Nanobody design against a KTSC domain-containing protein from Paenibacillus

Target: MLVPVESKQIAFCSYNEDEASLYLYYHTGDVAIFSSIGKTDYQTVIDSPNRYDTLMSLMKKCQSEEQLHSMFPGYEQK

Starting nanobody (the binder), numbered sequentially along its chain: QVQLQESGGGLVQAGGSLRLSCAASGSSLDIYNVGWYRQAPGKEREQVAGITIGGSTRYADSVKGRFTISRDNDTVYLQMNSLKPEDTAVYYCAAVLATKRPPPPGSEYWGQGTQVTVSS

In silico complex, binder last:
């Protein structure tokens, strides 16, 4: 079930209750996936008057130094 | 499509400072985790610093205490102080959508690089 976010960056979001996963669909065509998201947190996003800001707040809490370590675990040639 | 542009590179004497900037066209950087990387001639590219959308940071041991990564909504900066000749390299910024899972290979966006040269 795709829910519009109405922002320049994110077009839609969806939630998979069985996985406890939040899916973000960007206007670029990219998809981001956040696990361990409770249904209550998702409902707060849906009910928000500014879904983008609420999503960003949720996503920021899920990001730590661990994501930076695994972001580029080595290096890549251009 | 996101395009990254580095700026602020150049020639500086040892002990000097430079501030690099990384900006995106076509989108803001506020949804991306961003890293600075460098590659010297004959060496492998290495991560110098990284910053999450929430402001958490990571630094290579070789630059801790000398370099500071920071961000606002549209731009990511690398303040480089107490520069040494071994800091000479092409510096790249790279951006990956913030996500809980590891990003797929090749999903990162890279800038073209900016040369930093530190003379003794």
């Amino acid at each position: 079930m795709l829910v519009p976010v109405e922002s320049k960056q994110i077009a839609f979001c969806s939630y998979n209750e069985d996985e406890a996963s939040l899916y973000l669909y960007y206007h670029t065509g990219d998809v981001a996936i956040f696990s361990s998201i409770g249904k209550t947190d998702y409902q707060t996003v849906i009910d928000s008057p500014n879904r983008y800001d609420t999503l960003m707040s949720l996503m920021k809490k899920c990001q730590s130094e661990e994501q930076l370590h695994s972001m580029f675990p080595g290096y890549e040639q251009k | 499509q996101v395009q990254l542009q580095e700026s602020g590179g150049g020639l500086v004497q040892a002990g000097g400072s430079l501030r690099l900037s990384c900006a995106a066209s076509g989108s803001s950087l506020d949804i991306y985790n961003v890293g600075w990387y460098r590659q010297a001639p004959g060496k492998e590219r290495e991560q110098v610093a990284g910053i999450t959308i929430g402001g958490s940071t990571r630094y290579a041991d070789s630059v801790k205490g000398r370099f500071t990564i920071s961000r606002d909504n549209d731009t990511v900066y690398l303040q480089m102080n107490s520069l040494k000749p071994e800091d000479t390299a092409v510096y790249y910024c790279a951006a990956v959508l913030a996500t809980k899972r590891p990003p797929p290979p090749g999903s990162e966006y890279w800038g073209q690089g900016t040369q930093v040269t530190v003379s003794s």

All structures and effects on binding described here come from computer prediction, not laboratory measurement.

1. Problem: Binder Thr99 in CDR3 touches target Ala32 and hydrogen-bonds to the Ile33 backbone and, through its own backbone, to Gln63. Is predicted binding better or worse with T99S? Solution: Better, most likely. Serine keeps the Ala32 and Ile33 contacts but not the Gln63 bond. Binder Pro103 reaches target Met71, while binder Asp30 releases target Tyr52. Removing a methyl group may help the loop settle. This design becomes the running best.

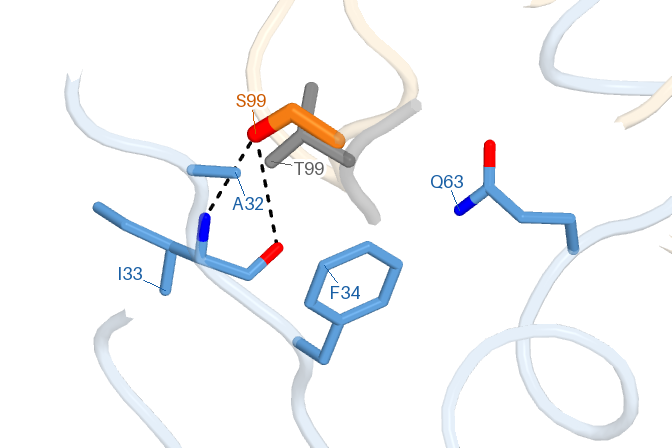
T99S near target Ala32, Ile33 and Gln63, with the old side chain gray, the new one orange and target residues blue. Here and below, any dashes link polar atoms that lie close in one sampled model; the description keeps to bonds found in a majority of the models.

2. Problem: Binder Asn33 in CDR1 hydrogen-bonds to target Gln63 and rests against Met71. Which way does N33G move predicted binding? Solution: Downward, and the mutation is dropped. No reliable bound arrangement emerges. Glycine has no side chain to make either contact, which probably explains the loss.

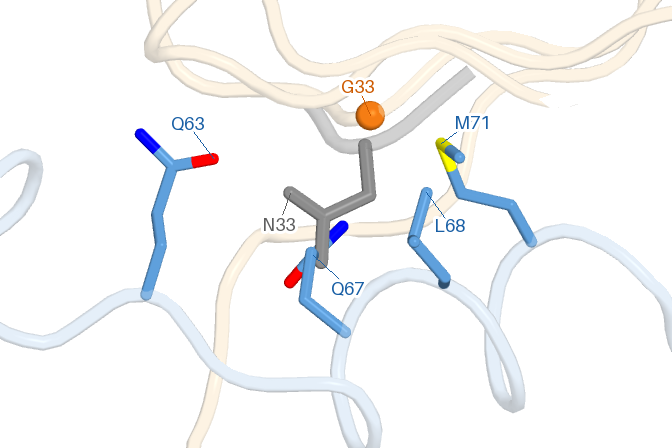
N33G near target Gln63 and Met71.

3. Problem: Binder Ser28 in CDR1 hydrogen-bonds to target Gln9. How does S28L change predicted affinity? Solution: It probably lowers it, so Ser28 stays. Leucine only grazes Gln9, the binder's Pro103 contact disappears and its Asp30 bond returns. A greasy side chain may be ill-suited to this polar spot.

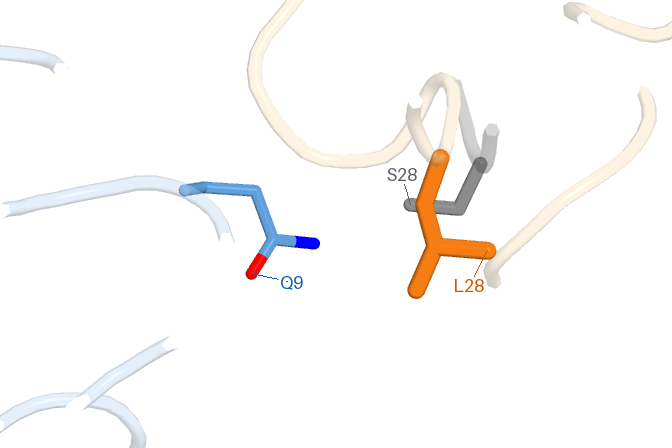
S28L beside target Gln9.

4. Problem: Binder Val34 in CDR1 lies just within reach of target Leu68 and Met71. Does V34N make modelled binding better or worse? Solution: Most likely neither, and it is not kept. Asparagine is equally marginal, suggesting that this side chain contributes little directly. The binder again trades its Pro103 contact for the Asp30 bond, so that exchange alone hardly explains the previous result.

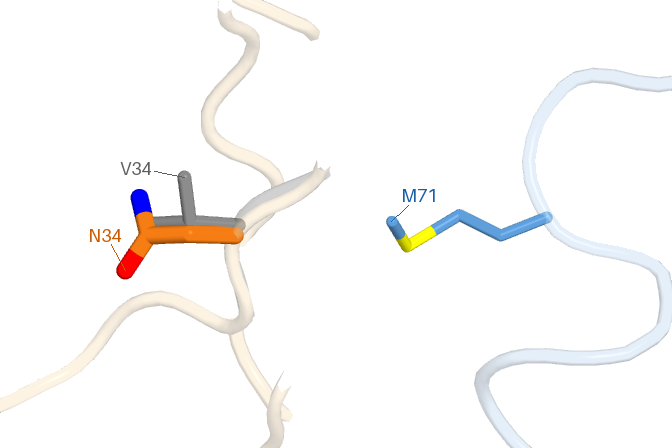
V34N beside target Met71.

5. Problem: Binder Ser28 still has its hydrogen bond to target Gln9. In which direction does S28N shift predicted binding? Solution: There is no clear shift, and serine remains. Asparagine also loses the bond, while binder Asp30 regains target Tyr52. The Gln9 bond thus seems dispensable, and polarity may be what separates asparagine from leucine here.

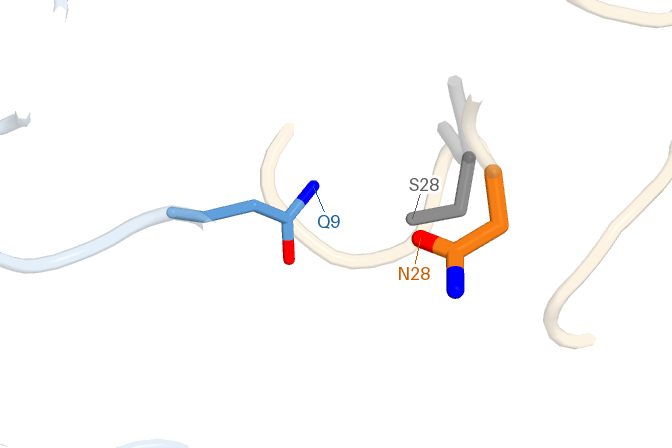
S28N beside target Gln9.

6. Problem: Binder Ile53 in CDR2 sits against target Met59, Lys60 and Gln63. What does I53F do to computed affinity? Solution: It probably lowers it, and is set aside. The ring reaches target Phe34 but leaves Gln63. Despite new hydrogen bonds elsewhere, binder Asn33 loses Gln63, and binder Thr52 and Ser56 lose target Ser64. The bulkier ring may displace its neighbours.

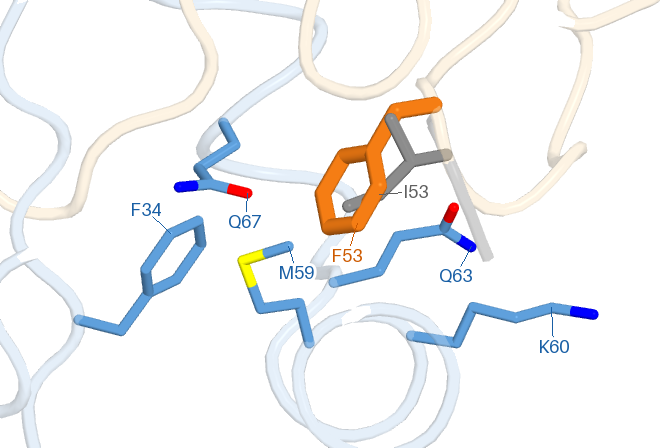
I53F among target Phe34, Met59, Lys60 and Gln63.

7. Problem: Binder Ile31 in CDR1 touches target Gln9 and Tyr26. Is binding expected to be better or worse with I31E? Solution: Much better, most likely. Glutamate hydrogen-bonds to target Gln9 and Tyr52 and touches Met56. The pose shifts: binder Ser99 now bonds to target Tyr26 and touches Met59, and the binder's Ala98 backbone bonds to Gln63. The carboxylate probably satisfies polar groups that isoleucine cannot. I31E+T99S becomes the running best.

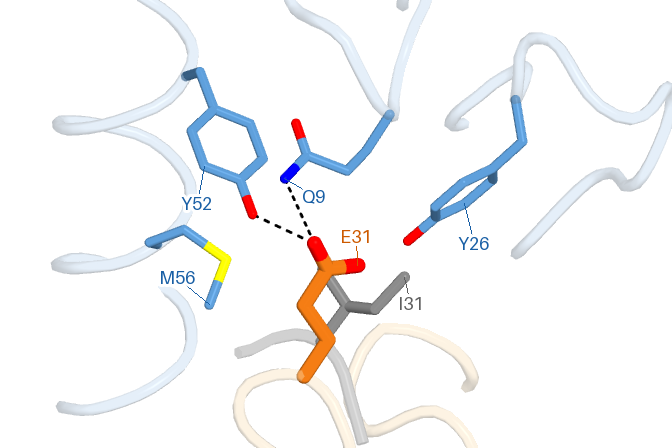
I31E among target Gln9, Tyr26, Tyr52 and Met56.

8. Problem: In the running best, binder Ile53 still contacts target Met59, Lys60 and Gln63. Which way does predicted binding go with I53R? Solution: Sharply downward, so isoleucine stays. The variant cannot be placed on the target with confidence. A long, positive side chain plausibly fits poorly beside methionine and a like-charged lysine.

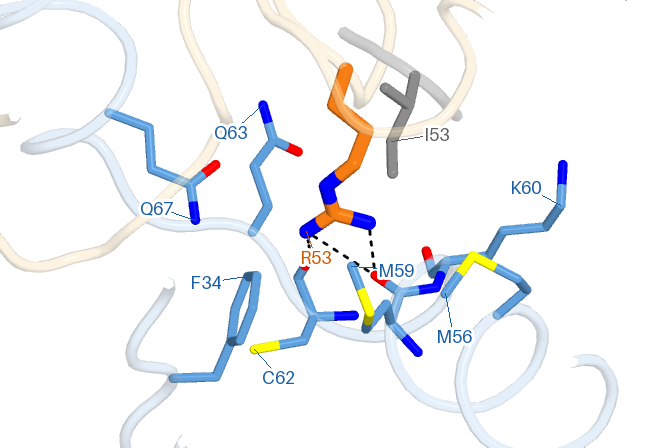
I53R near target Met59, Lys60 and Gln63.

9. Problem: Binder Gly50 in CDR2 only brushes target Leu68. How does G50A affect modelled affinity? Solution: It probably leaves it unchanged, and is not adopted. Alanine meets Leu68 and binder Glu44 reaches target Lys78, but binder Ile53 leaves Gln63. There seems to be room for a methyl group, with no net benefit.

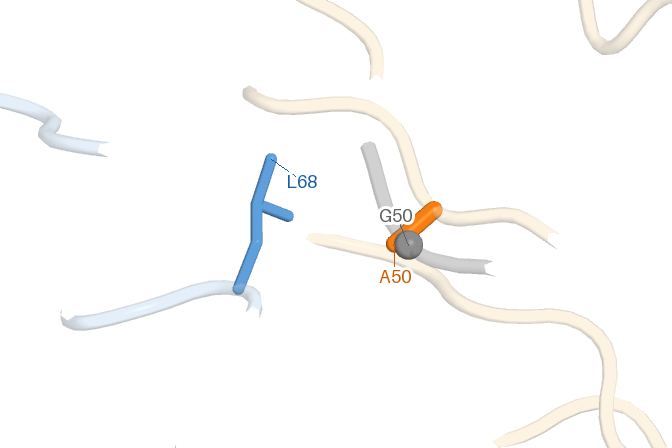
G50A beside target Leu68.

10. Problem: Binder Ser99 hydrogen-bonds to target Tyr26 and touches Met59. Does predicted binding get better or worse with S99I? Solution: Much worse, most likely, and serine is retained. No dependable pose is found. Isoleucine lacks the hydroxyl and adds branched bulk where space is probably tight.

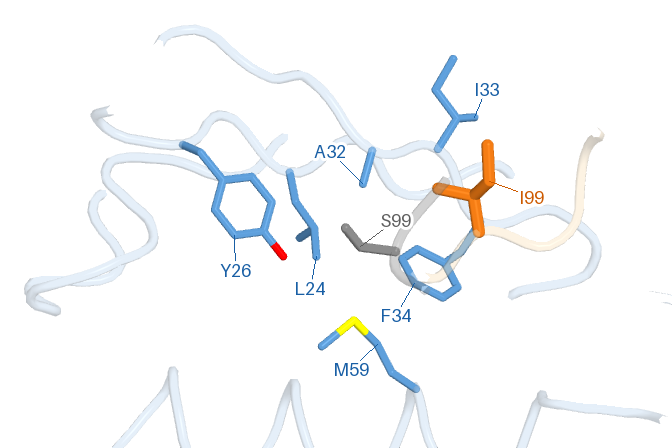
S99I near target Tyr26 and Met59.

11. Problem: Binder Asn33 retains its bond to target Gln63 and its contact with Met71. In which direction does N33D move computed binding? Solution: Steeply downward, and it is discarded. The placement becomes uncertain. Aspartate has nearly the same shape but is charged and lacks the amide's hydrogen-bond donor. Taken with N33G, this suggests that the neutral amide matters.

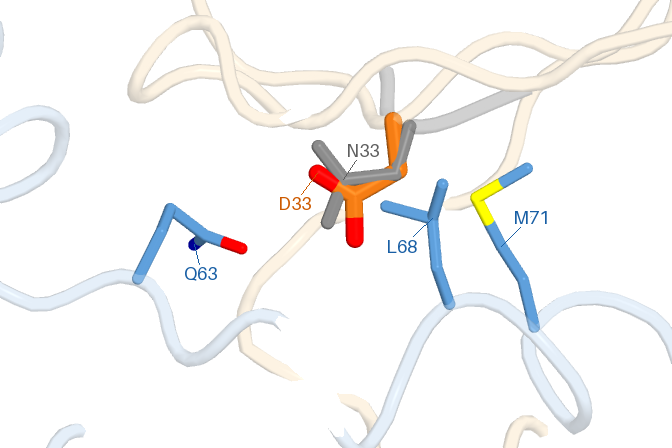
N33D near target Gln63 and Met71.

12. Problem: Binder Gly54 in CDR2 makes glancing contact with target Lys60. How does G54E change predicted affinity? Solution: It probably lowers it greatly, so glycine stays. Glutamate touches Lys60 and Gln63 without forming a salt bridge. The pose shifts, costing binder Ala98 its Gln63 bond and binder Ser99 its Tyr26 and Met59 contacts. The loop may need glycine's small size or flexibility.

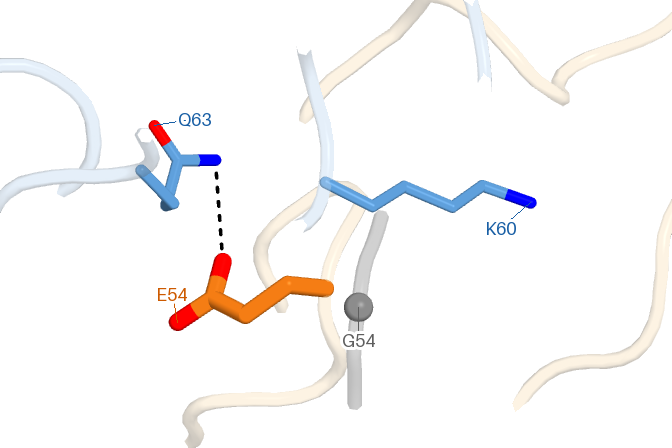
G54E beside target Lys60 and Gln63.

13. Problem: Binder Arg101 in CDR3 pairs backbone to backbone with target Ile33 and Ser35, bonds further with Ser35 and touches Phe34. Is modelled binding better or worse with R101I? Solution: Much worse, most likely, and it is rejected. The prediction yields no trustworthy complex. Isoleucine could in principle keep the backbone bonds, so arginine's long, polar side chain may help secure this pairing along the target's strand.

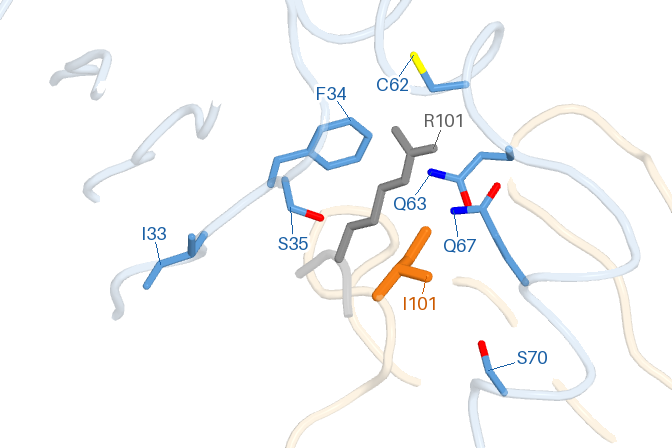
R101I laid onto the earlier design's pose, near target Ile33, Phe34 and Ser35.

14. Problem: Binder Ser99 contacts target Tyr26 and Met59. With Glu31 now present, which way does the reversion S99T move predicted binding? Solution: Strongly downward, so Ser99 stays. Threonine resumes its original contacts with target Ala32, Ile33 and Gln63 instead, and binder Lys100 loses its salt bridge to target Asp30. A hydroxyl alone seems insufficient: threonine and isoleucine both branch next to the backbone, which probably obstructs serine's arrangement.

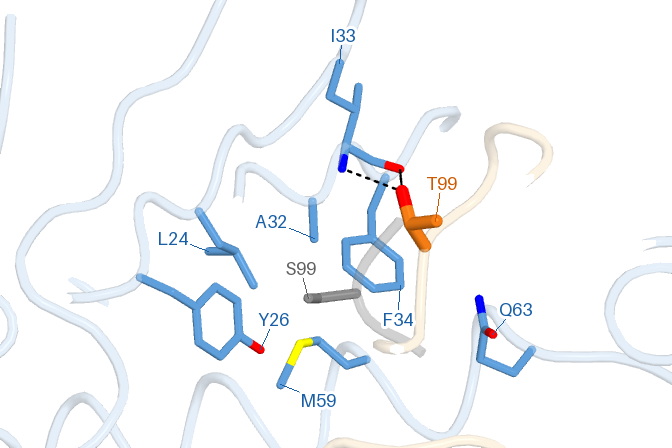
S99T among target Tyr26, Ala32, Ile33, Met59 and Gln63.

15. Problem: Binder Ala98 in CDR3 hydrogen-bonds through its backbone to target Gln63. What does A98M do to expected affinity? Solution: It probably lowers it substantially, and is not kept. Methionine reaches target Phe34, Met56 and Met59, but the Gln63 bond goes. Binder Ser99 leaves Tyr26 and Met59, and binder Lys100 loses its salt bridge. The new hydrophobic contacts apparently come at the expense of the loop's fit.

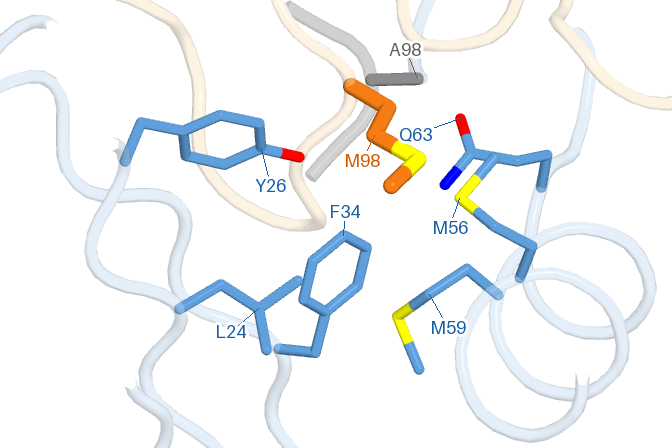
A98M among target Phe34, Met56, Met59 and Gln63.

16. Problem: Binder Thr52 in CDR2 lies against target Gln63 and Leu68. Does T52S make predicted binding better or worse? Solution: Much worse, most likely, so threonine remains. Serine keeps both partners, binder Asn33 gains target Phe72, and binder Ile53 leaves Gln63. That last loss is harmless with G50A, so the contacts do not explain the drop.

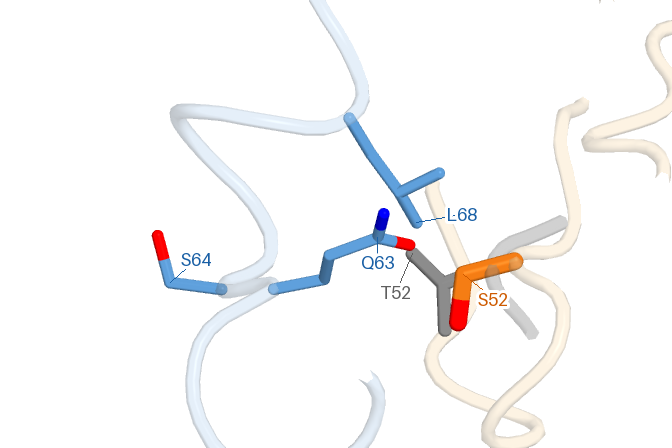
T52S beside target Gln63 and Leu68.

17. Problem: Binder Ile51 in CDR2 scarcely reaches target Leu68. In which direction does I51F shift computed binding? Solution: Far downward, and it is dropped. Phenylalanine is just as peripheral, yet binder Glu31 loses its bond to target Gln9 and binder Ile53 leaves Gln63. The effect is probably indirect, perhaps through crowding within the nanobody.

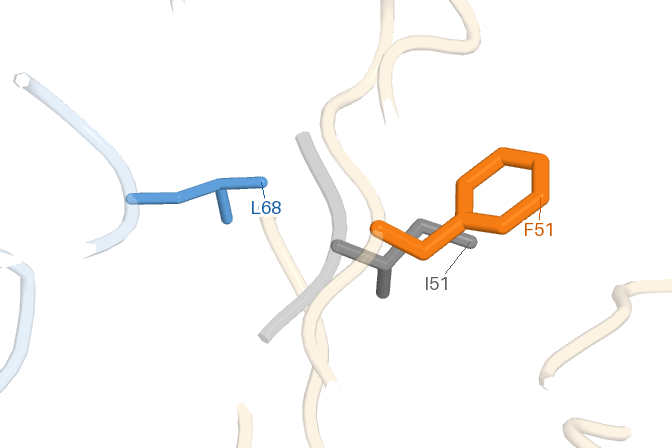
I51F beside target Leu68.

18. Problem: Binder Ile53 rests on target Met59, Lys60 and Gln63. How does I53L change predicted affinity? Solution: It probably lowers it greatly, and isoleucine is kept. No convincing bound position is obtained. Leucine matches isoleucine in size and greasiness, so together with I53F and I53R this points to a need for isoleucine's particular shape.

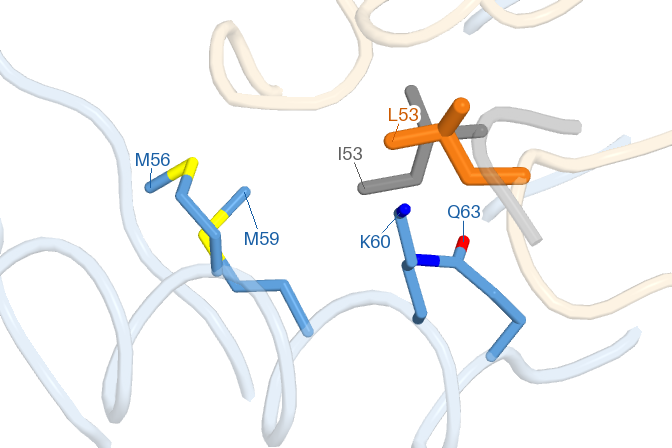
I53L near target Met59, Lys60 and Gln63.

The best design overall is I31E+T99S, predicted to bind far better than the start, with moderate confidence in its modelled interface: QVQLQESGGGLVQAGGSLRLSCAASGSSLDEYNVGWYRQAPGKEREQVAGITIGGSTRYADSVKGRFTISRDNDTVYLQMNSLKPEDTAVYYCAAVLASKRPPPPGSEYWGQGTQVTVSS

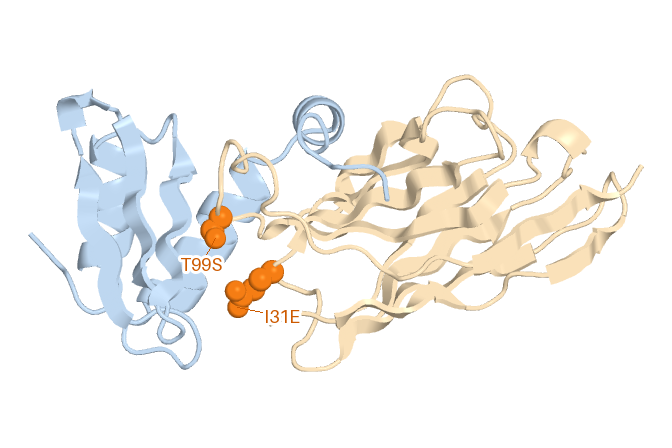
The final complex, with the target pale blue, the binder pale orange and the side chains that differ from the start as orange spheres.

Against this target, the predictions favor glutamate at binder position 31, bonding to target Gln9 and Tyr52, and a neutral amide at 33 for target Gln63. In CDR2 they favor Thr52 against target Gln63 and Leu68, and Ile53 against Met59, Lys60 and Gln63. In CDR3 they favor a small Ala98 and an unbranched Ser99 that bonds to target Tyr26, an arrangement in which binder Lys100 forms a salt bridge with target Asp30. Binder Arg101 is preferred along the strand at target Ile33 to Ser35.

The predictions tolerate asparagine at binder position 28 or 34 and alanine at 50, without gain. They disfavor leucine at 28, added bulk at 51, 54, 98 or 99, and even conservative swaps at 33, 52 and 53. Extra hydrophobic contact is not expected to help when it disturbs the hydrogen bonds around it.